Recognition of an excinuclease ABC C subunit domain protein by a helical minibinder

The target was an excinuclease ABC C subunit domain protein from Cyanobacteriota, possibly a single domain of the full protein. Its sequence was: MPTNDSDLQIQARRILDAIAFIPFEQCQPLTRGFETIPARPGIYAIRHRTDGLLYIGKTKSLRGRFSGGHKAFLWAWLDKYSAEDIRIAVQTISHWQNPALLLELEAIILRATEPPYNVQIPTEM

The starting design was a 92-residue minibinder: SEIDKLIEELKKQALINEDKSDEINDYLIDKFNLNILDLKEKEAKAKKKGKEKLIKKVKIEILKIMIEQFKTNDPKEIKKLLKKQQKVIDKL

This is the structural model for those sequences.
Amino acid sequence: MPTNDSDLQIQARRILDAIAFIPFEQCQPLTRGFETIPARPGIYAIRHRTDGLLYIGKTKSLRGRFSGGHKAFLWAWLDKYSAEDIRIAVQTISHWQNPALLLELEAIILRATEPPYNVQIPTEM
Amino acid sequence: SEIDKLIEELKKQALINEDKSDEINDYLIDKFNLNILDLKEKEAKAKKKGKEKLIKKVKIEILKIMIEQFKTNDPKEIKKLLKKQQKVIDKL
Repeated sequence: MPTNDSDLQIQARRILDAIAFIPFEQCQPLTRGFETIPARPGIYAIRHRTDGLLYIGKTKSLRGRFSGGHKAFLWAWLDKYSAEDIRIAVQTISHWQNPALLLELEAIILRATEPPYNVQIPTEM
Repeated sequence: SEIDKLIEELKKQALINEDKSDEINDYLIDKFNLNILDLKEKEAKAKKKGKEKLIKKVKIEILKIMIEQFKTNDPKEIKKLLKKQQKVIDKL
């Protein structure tokens, strides 16, 4: 069944609530193995304790995305953020049958939030 | 400041590598991410001991090494620079 524009906005808002507006203390701290992050498809936010959203992305595996390195952590260090003030919030997406839908949801969320590292890092890593 | 100039150069080098293999770039980012937790711990300990001048000197040296890491595709040079980077981190 095709998703109309108002359904996309509702879904995007629910994802954003799950990753951008949960309390920072409920977000996942940086660890060496990212053991608390599921190896499932989803959308994620890299959060700063006081400056808010730094980066939003999507991936087939949330744990896999971070275990191979992420430029946003390098950028956070270059912007003089302490690693203890950086956390990750995730929302699993159980079954993505339509890659175009995922791209549309991500685009809606990015347009609404414009996280600084999504603007500064030109690739969608 | 010197640190700010080095930060801007590093961001440029990490972004502009159309000729650099994605594998090498990913390898360097992965190595940095593994080191950042160790560096956080050593920096906090050094700051507690009032070693702010040493911390600044180490950061400048790390930034210079990272810029050179992103400029090269030679695996031997990358390994040499990673060893040098570790020695600098160990000064803290």

The site centred on a helical stretch of the target bearing the hydrophobic residues F73, L74, W75, W77 and L78. Around it lay G68, G69 and H70, and the charged R32, K71, D79, K80 and E84. All structures and binding outcomes described here were computed, and none was measured. Each variant was made from the current lead, initially the starting design, and compared with it.

The first variant combined F32->Y and F70->I. Binder F32, in helix 2, rested against target L74 and W77, while F70, in helix 3, grazed L74. With these replacements, the predicted complex seemed far more loosely bound, and both were dropped. No reliable binding geometry emerged. A hydroxyl on a nonpolar surface or the loss of a ring beside L74 could have been responsible.

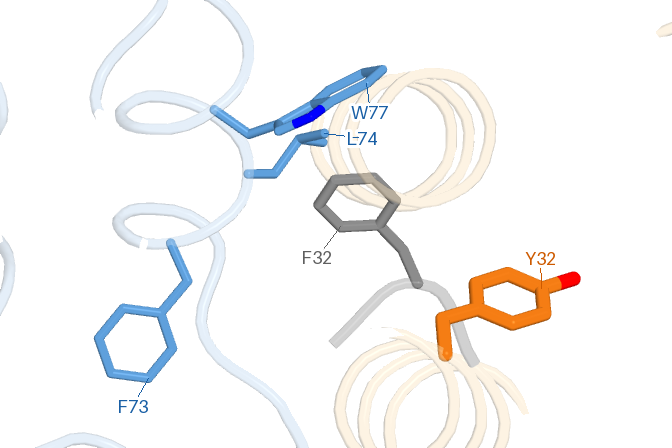
F32->Y laid onto the earlier pose, with the old side chain gray, the new one orange and target F73, L74 and W77 blue. Only one of the repeated predictions is pictured each time, with dashes for its possible hydrogen bonds; the description keeps to bonds found in a majority of the models.

D26->Q removed a negative charge from helix 2, where the aspartate lightly touched target G68. The binder was predicted to hold the target less firmly, so D26 stayed. The variant could not be placed with confidence, and the faint original contact did not explain the loss.

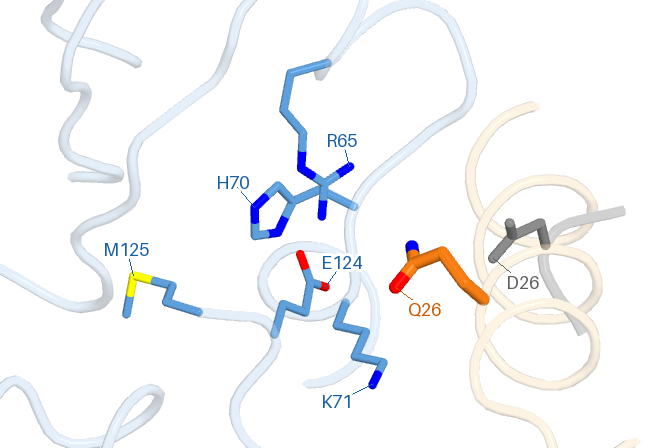
D26->Q with target R65, H70, K71, E124 and M125.

L10->V shortened a helix 1 side chain that lay against target L78. Predicted binding improved greatly, and this variant became the current lead. Valine still met L78, while binder M66 gained contact with target L74 and binder I36 eased away from target W77. The smaller residue probably let the helices settle more favorably around the hydrophobic patch.

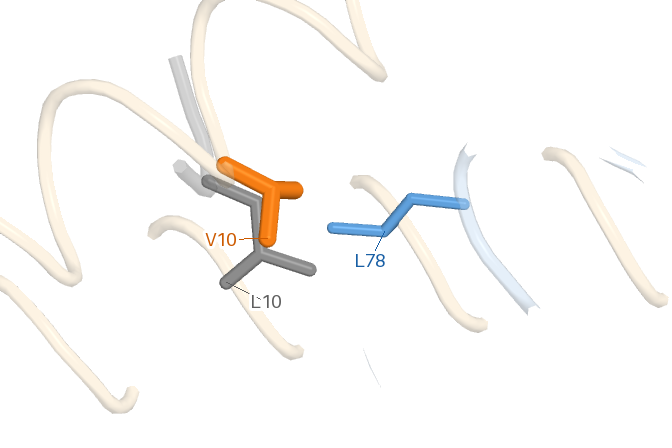
L10->V with target L78.

K11->I replaced a helix 1 lysine that lay along target W75 and L78 and formed a salt bridge with D79. For modelled binding, the replacement was strongly detrimental, and it was discarded. No dependable pose was found. Lysine offers a hydrocarbon stem to nonpolar neighbors and a charged tip to an acid, and isoleucine presumably could not fill both roles.

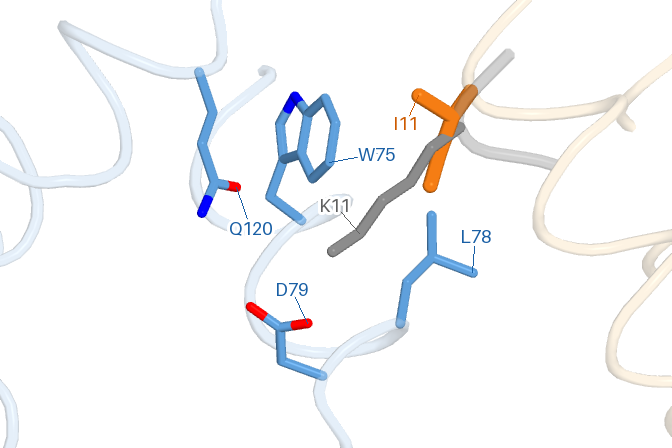
K11->I with target W75, L78, D79 and Q120.

L15->F and L63->I altered leucines in helices 1 and 3 that touched target W75 and W77, respectively. When they were introduced into the current lead, predicted binding was greatly weakened, and neither was kept. The binder shifted, leaving F15 brushing target V119 and Q120 and I63 against L78, while binder V10 and K11 lost their contacts with L78. Displacement of helix 1 may have been the cost, though either replacement could have caused it.

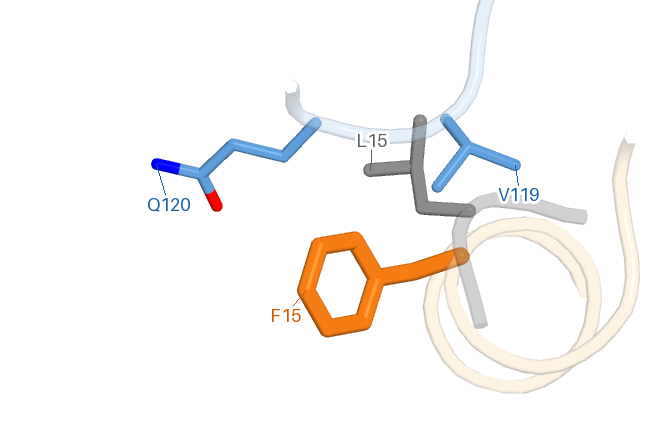
L15->F with target V119 and Q120, the old binder laid onto the new pose.

The next variant paired V10->L with N33->T. Binder V10 touched target L78, and N33, in helix 2, met target G69 and F73 and hydrogen-bonded to the backbone of H70. The modelled complex seemed much more loosely bound, and the lead stood. Threonine kept the hydrogen bond and leucine still reached L78, but several helix 2 contacts were rearranged. Since V10->L undid a large earlier gain, it could account for the loss without any penalty from threonine.

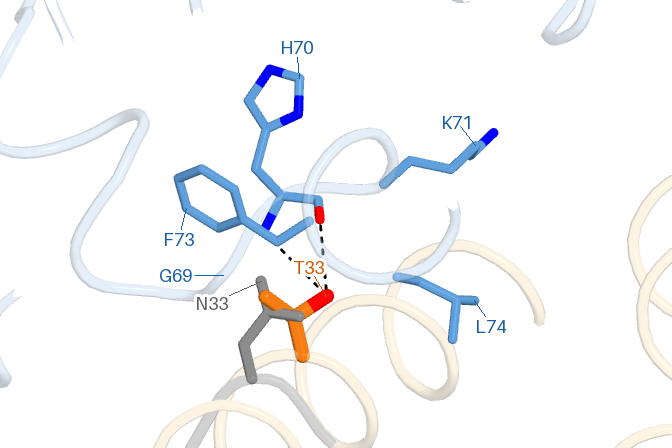
N33->T with target G69, H70, K71, F73 and L74.

L34->M and K40->L both lay in helix 2, where L34 skimmed target R32 and K40 rested on target A83 and E84. The binder was expected to hold the target about as firmly as before, and the pair was not adopted. In a shifted pose, M34 formed a backbone-to-backbone hydrogen bond with target G68, and L40 reached W77. These gains were apparently offset by losses, including the contact of binder A14 with target W75.

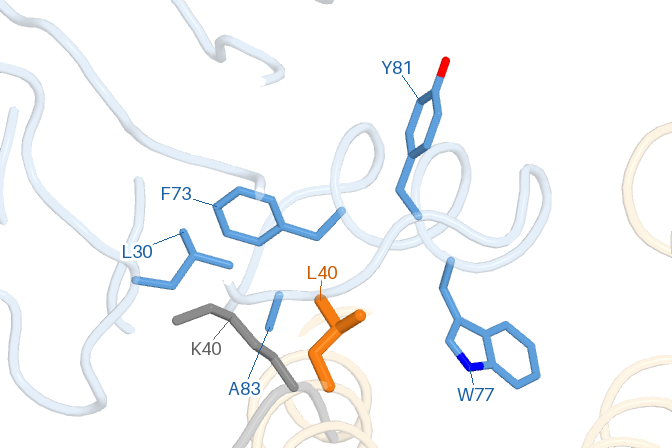
K40->L with target L30, F73, W77, Y81 and A83, the old binder laid onto the new pose.

I7->Y put an aromatic ring at a helix 1 position that touched target L78. Computed binding deteriorated sharply, so isoleucine was retained. Tyrosine reached target W77, L78 and K80, but binder I62 lost contact with W77 and binder M66 with L74. The ring may have propped helix 3 away from the surface, gaining contacts at the expense of its neighbors.

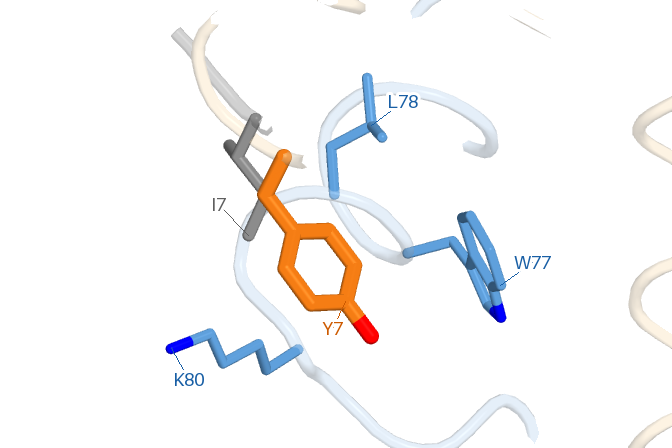
I7->Y with target W77, L78 and K80.

I36->V and I62->T trimmed two binder isoleucines. I36, in helix 2, was in marginal contact with target F73 and W77, and I62, in helix 3, leaned on W77. The pair was predicted to be highly detrimental to binding and was set aside. V36 settled against W77, but T62 made no consistent contact, and binder I29 lost target G69 and H70. Poorer nonpolar cover from threonine was a plausible cause, although the two effects were not separated.

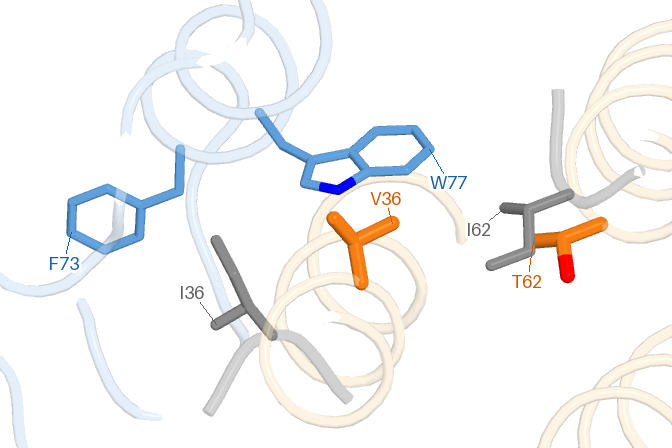
I36->V and I62->T with target F73 and W77.

V10->I enlarged the binder residue facing target L78, while M66->V shortened the helix 3 residue lying on target L74. Together they greatly weakened predicted binding, and the current lead was unchanged. The variant had no well-defined placement. Isoleucine may have crowded position 10, as leucine seemed to, or valine may have lacked the reach of methionine.

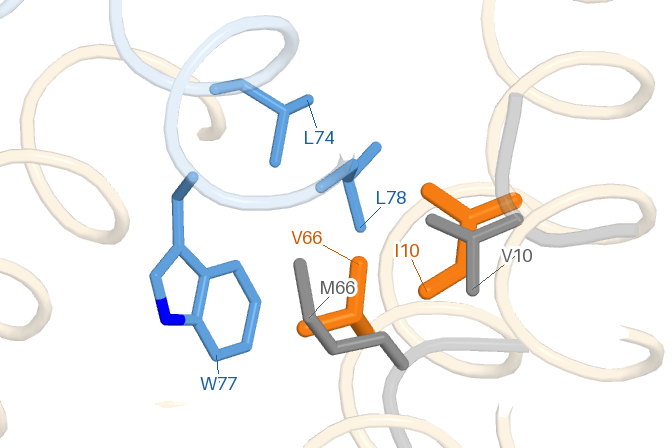
V10->I and M66->V with target L74, W77 and L78.

D30->R reversed the charge of a helix 2 residue that sat against target G68. With this replacement, the predicted complex seemed more tightly bound, and the variant became the current lead. Arginine touched the same glycine, so the contacts did not explain the gain. One possibility was that backbone carbonyls, which are accessible around glycines, suited a positive neighbor better than a negative one.

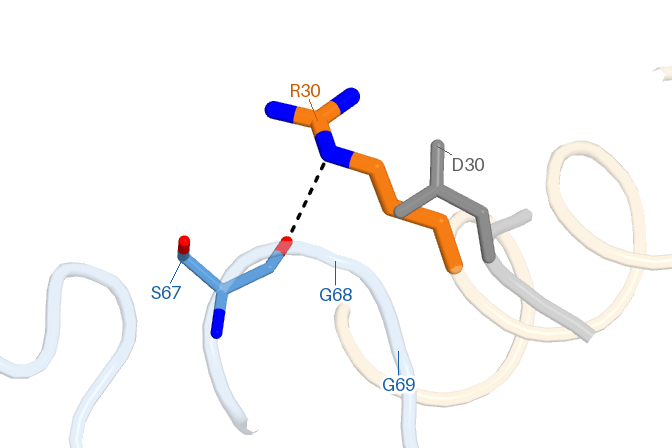
D30->R with target S67, G68 and G69.

E18->D changed a binder loop residue with no persistent target contact, and F70->Y added a hydroxyl to the ring that by now rested on target L74. The binder was predicted to hold the target far less firmly, and both replacements were rejected. No trustworthy pose resulted. A polar group beside L74 may have been unfavorable, though an effect on the loop could not be excluded.

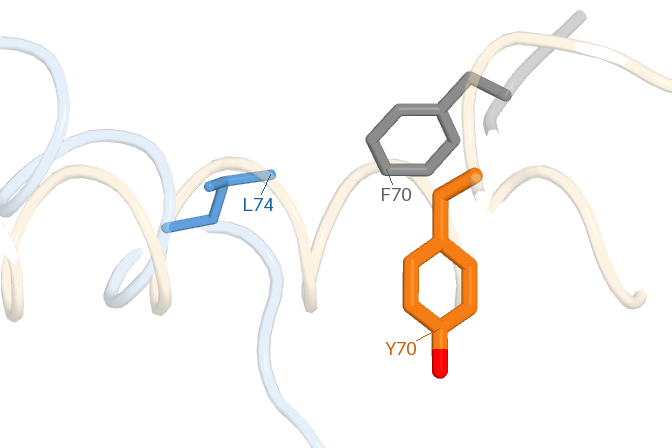
F70->Y with target L74, the variant laid onto the earlier pose.

N25->Y enlarged a helix 2 residue that only just reached target K71. Predicted binding held steady, and N25 remained in the lead. Tyrosine lay against K71, and binder I7 gained contact with target K80. Contacts with flexible lysines at the rim of the site probably contributed little.

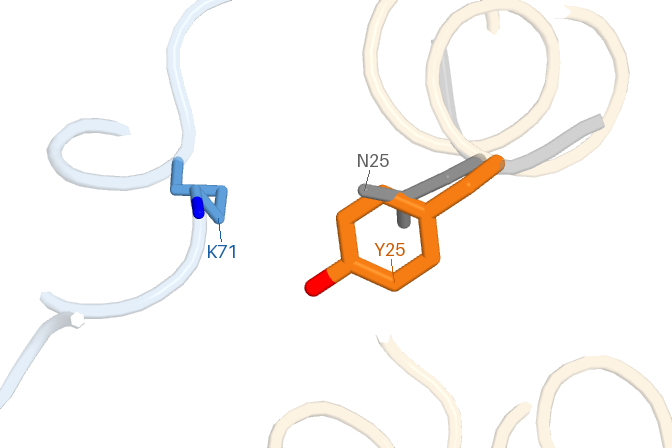
N25->Y with target K71.

A14->E came with F32->I. Binder A14, in helix 1, sat on target W75, and F32 spanned target L74 and W77. For computed binding, the combination was severely detrimental, and it was not carried forward. E14 formed a salt bridge with target K71 but left W75, while I32 scarcely reached L74. The new ion pair apparently did not compensate for the nonpolar contact surrendered at the two positions.

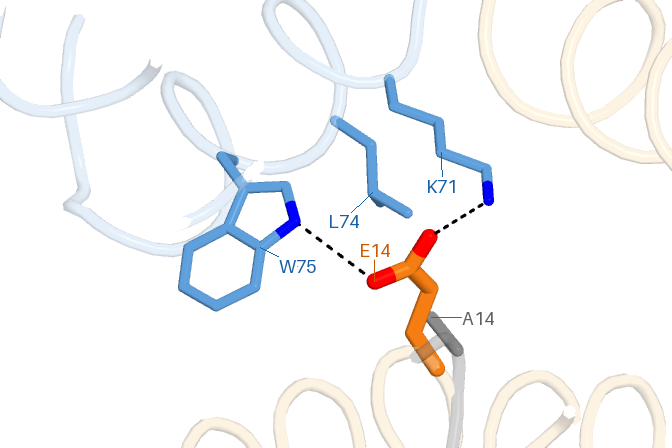
A14->E with target K71, L74 and W75.

E18->R and F32->V changed the binder's unengaged loop glutamate and its ring on target L74 and W77. When they were introduced, modelled binding was much weakened, and the lead stood. R18 reached target P122, but V32 retained only L74, and binder N33 and I36 both lost target F73. A short, beta-branched residue may have seated helix 2 poorly, though the arginine could also have contributed.

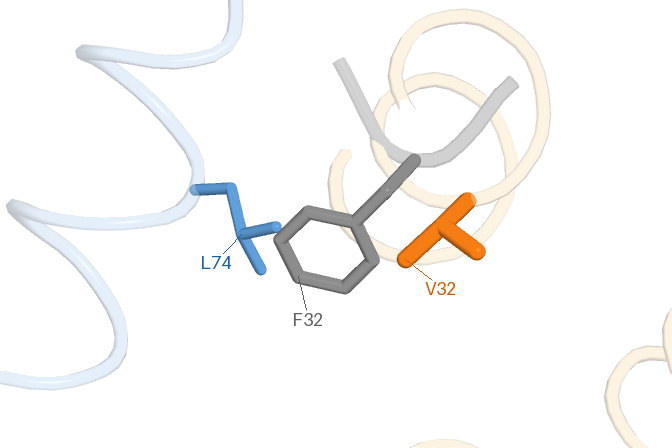
F32->V with target L74, the old binder laid onto the new pose.

A14->M and F32->L replaced the binder alanine on target W75 and the phenylalanine on target L74 and W77. The computed complex seemed more tightly bound, and both entered the current lead. M14 covered L74 as well as W75, whereas L32 only grazed L74. Binder I36 also gained L74, although binder L15 left W75. Methionine's flexible nonpolar chain may have made up for the missing ring, and leucine suits a helix better than valine or isoleucine does, but neither replacement could be credited alone.

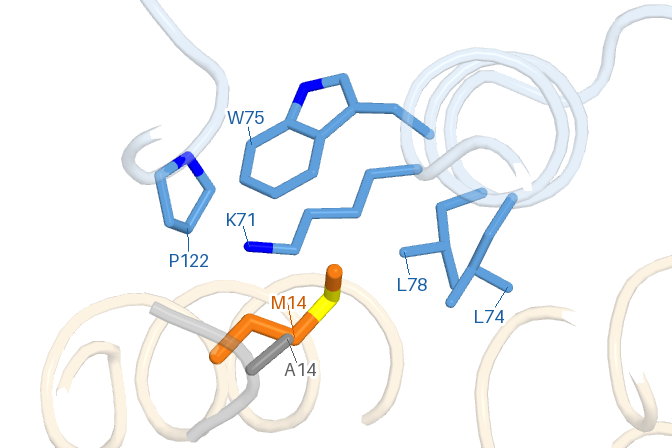
A14->M with target K71, L74, W75, L78 and P122.

L63->F enlarged a helix 3 residue that lay against target W77. The binder was expected to hold the target much less firmly, so leucine stayed. Phenylalanine touched both W77 and L78, but the binder took up a different pose, suggesting that the ring did not fit the previous arrangement.

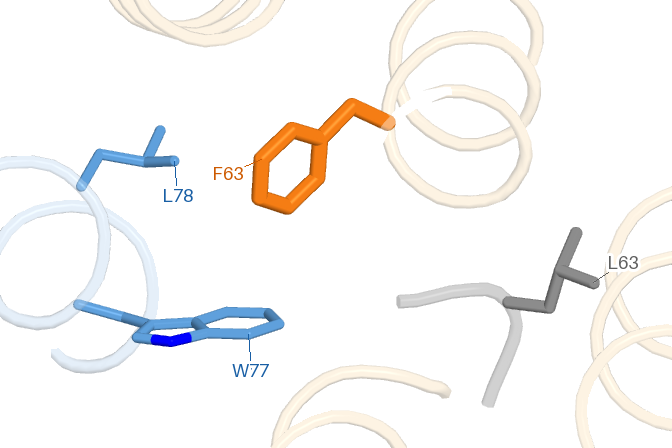
L63->F with target W77 and L78, the old binder laid onto the new pose.

K11->L exchanged the binder lysine that contacted target W75 and L78 and paired with D79. Predicted binding deteriorated steeply, and lysine was kept. As with isoleucine, no reliable geometry emerged. Because leucine is well suited to helices, the shared result pointed to the loss of lysine's charge and reach more than to side-chain branching.

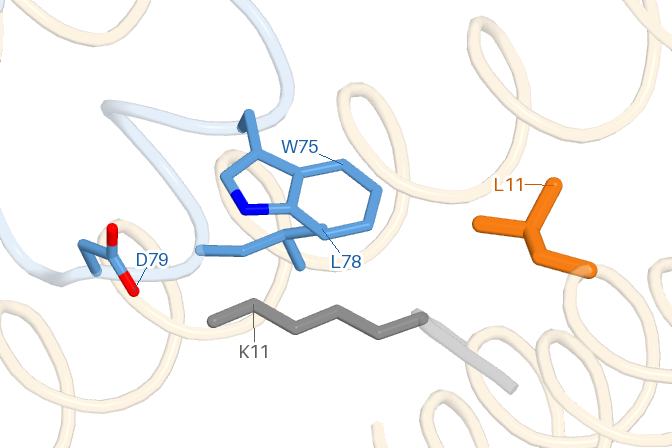
K11->L with target W75, L78 and D79, the variant laid onto the earlier pose.

R30->K substituted one basic binder residue for another beside target G68. For modelled binding, the replacement was neutral, and arginine was retained. Lysine made the same contact, consistent with a preference for positive charge, or simply for the absence of aspartate, with no special need for arginine.

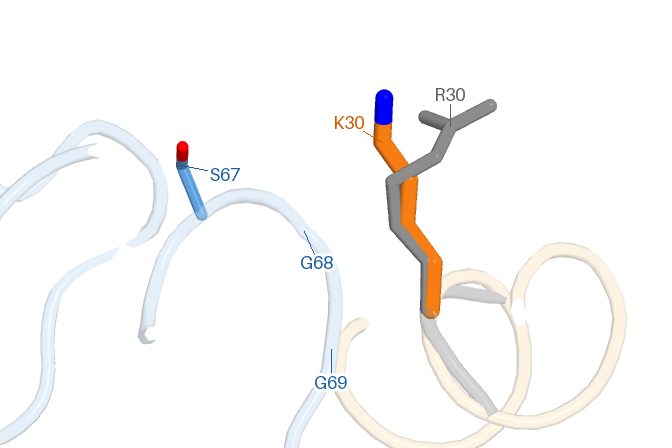
R30->K with target S67, G68 and G69.

The best design overall carried L10->V, A14->M, D30->R and F32->L. Its interface was modelled with confidence, and it was predicted to bind far better than the start. Its sequence was: SEIDKLIEEVKKQMLINEDKSDEINDYLIRKLNLNILDLKEKEAKAKKKGKEKLIKKVKIEILKIMIEQFKTNDPKEIKKLLKKQQKVIDKL

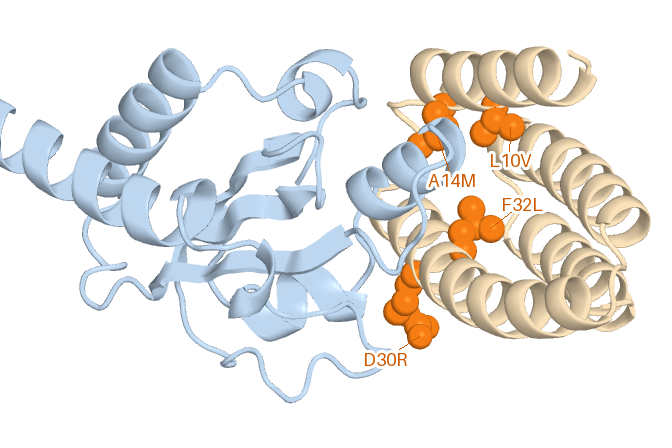
The final complex, with the target pale blue, the binder pale orange and the side chains that differ from the start as orange spheres.

The predictions favored a binder that covered the target's hydrophobic helix with closely fitted side chains. In binder helix 1, this meant isoleucine at 7 and a small valine at 10 against target L78, and lysine at 11 to cross W75 and L78 and pair with D79. Methionine at 14, over target L74 and W75, was favored together with leucine at 32. In helix 2, arginine or lysine suited position 30 beside target G68, while binder I29 and N33 engaged the stretch from target G69 to F73. The binder's nonpolar I36, L39, L63, M66 and F70 surrounded target L74 and W77. At the rim, binder D4 and E41 formed salt bridges with target K80 and R32, respectively, although neither was varied.

The predictions disfavored aromatic bulk at binder positions 7 and 63, leucine at 10, purely aliphatic residues at 11 and glutamine in place of D26. Less certainly, because they were tried only in pairs, they also argued against glutamate at 14, tyrosine or beta-branched residues at 32, and shorter or more polar side chains at 62, 66 and 70. Added contact was not enough in itself, and was least promising when it displaced neighboring side chains from the target's hydrophobic patch.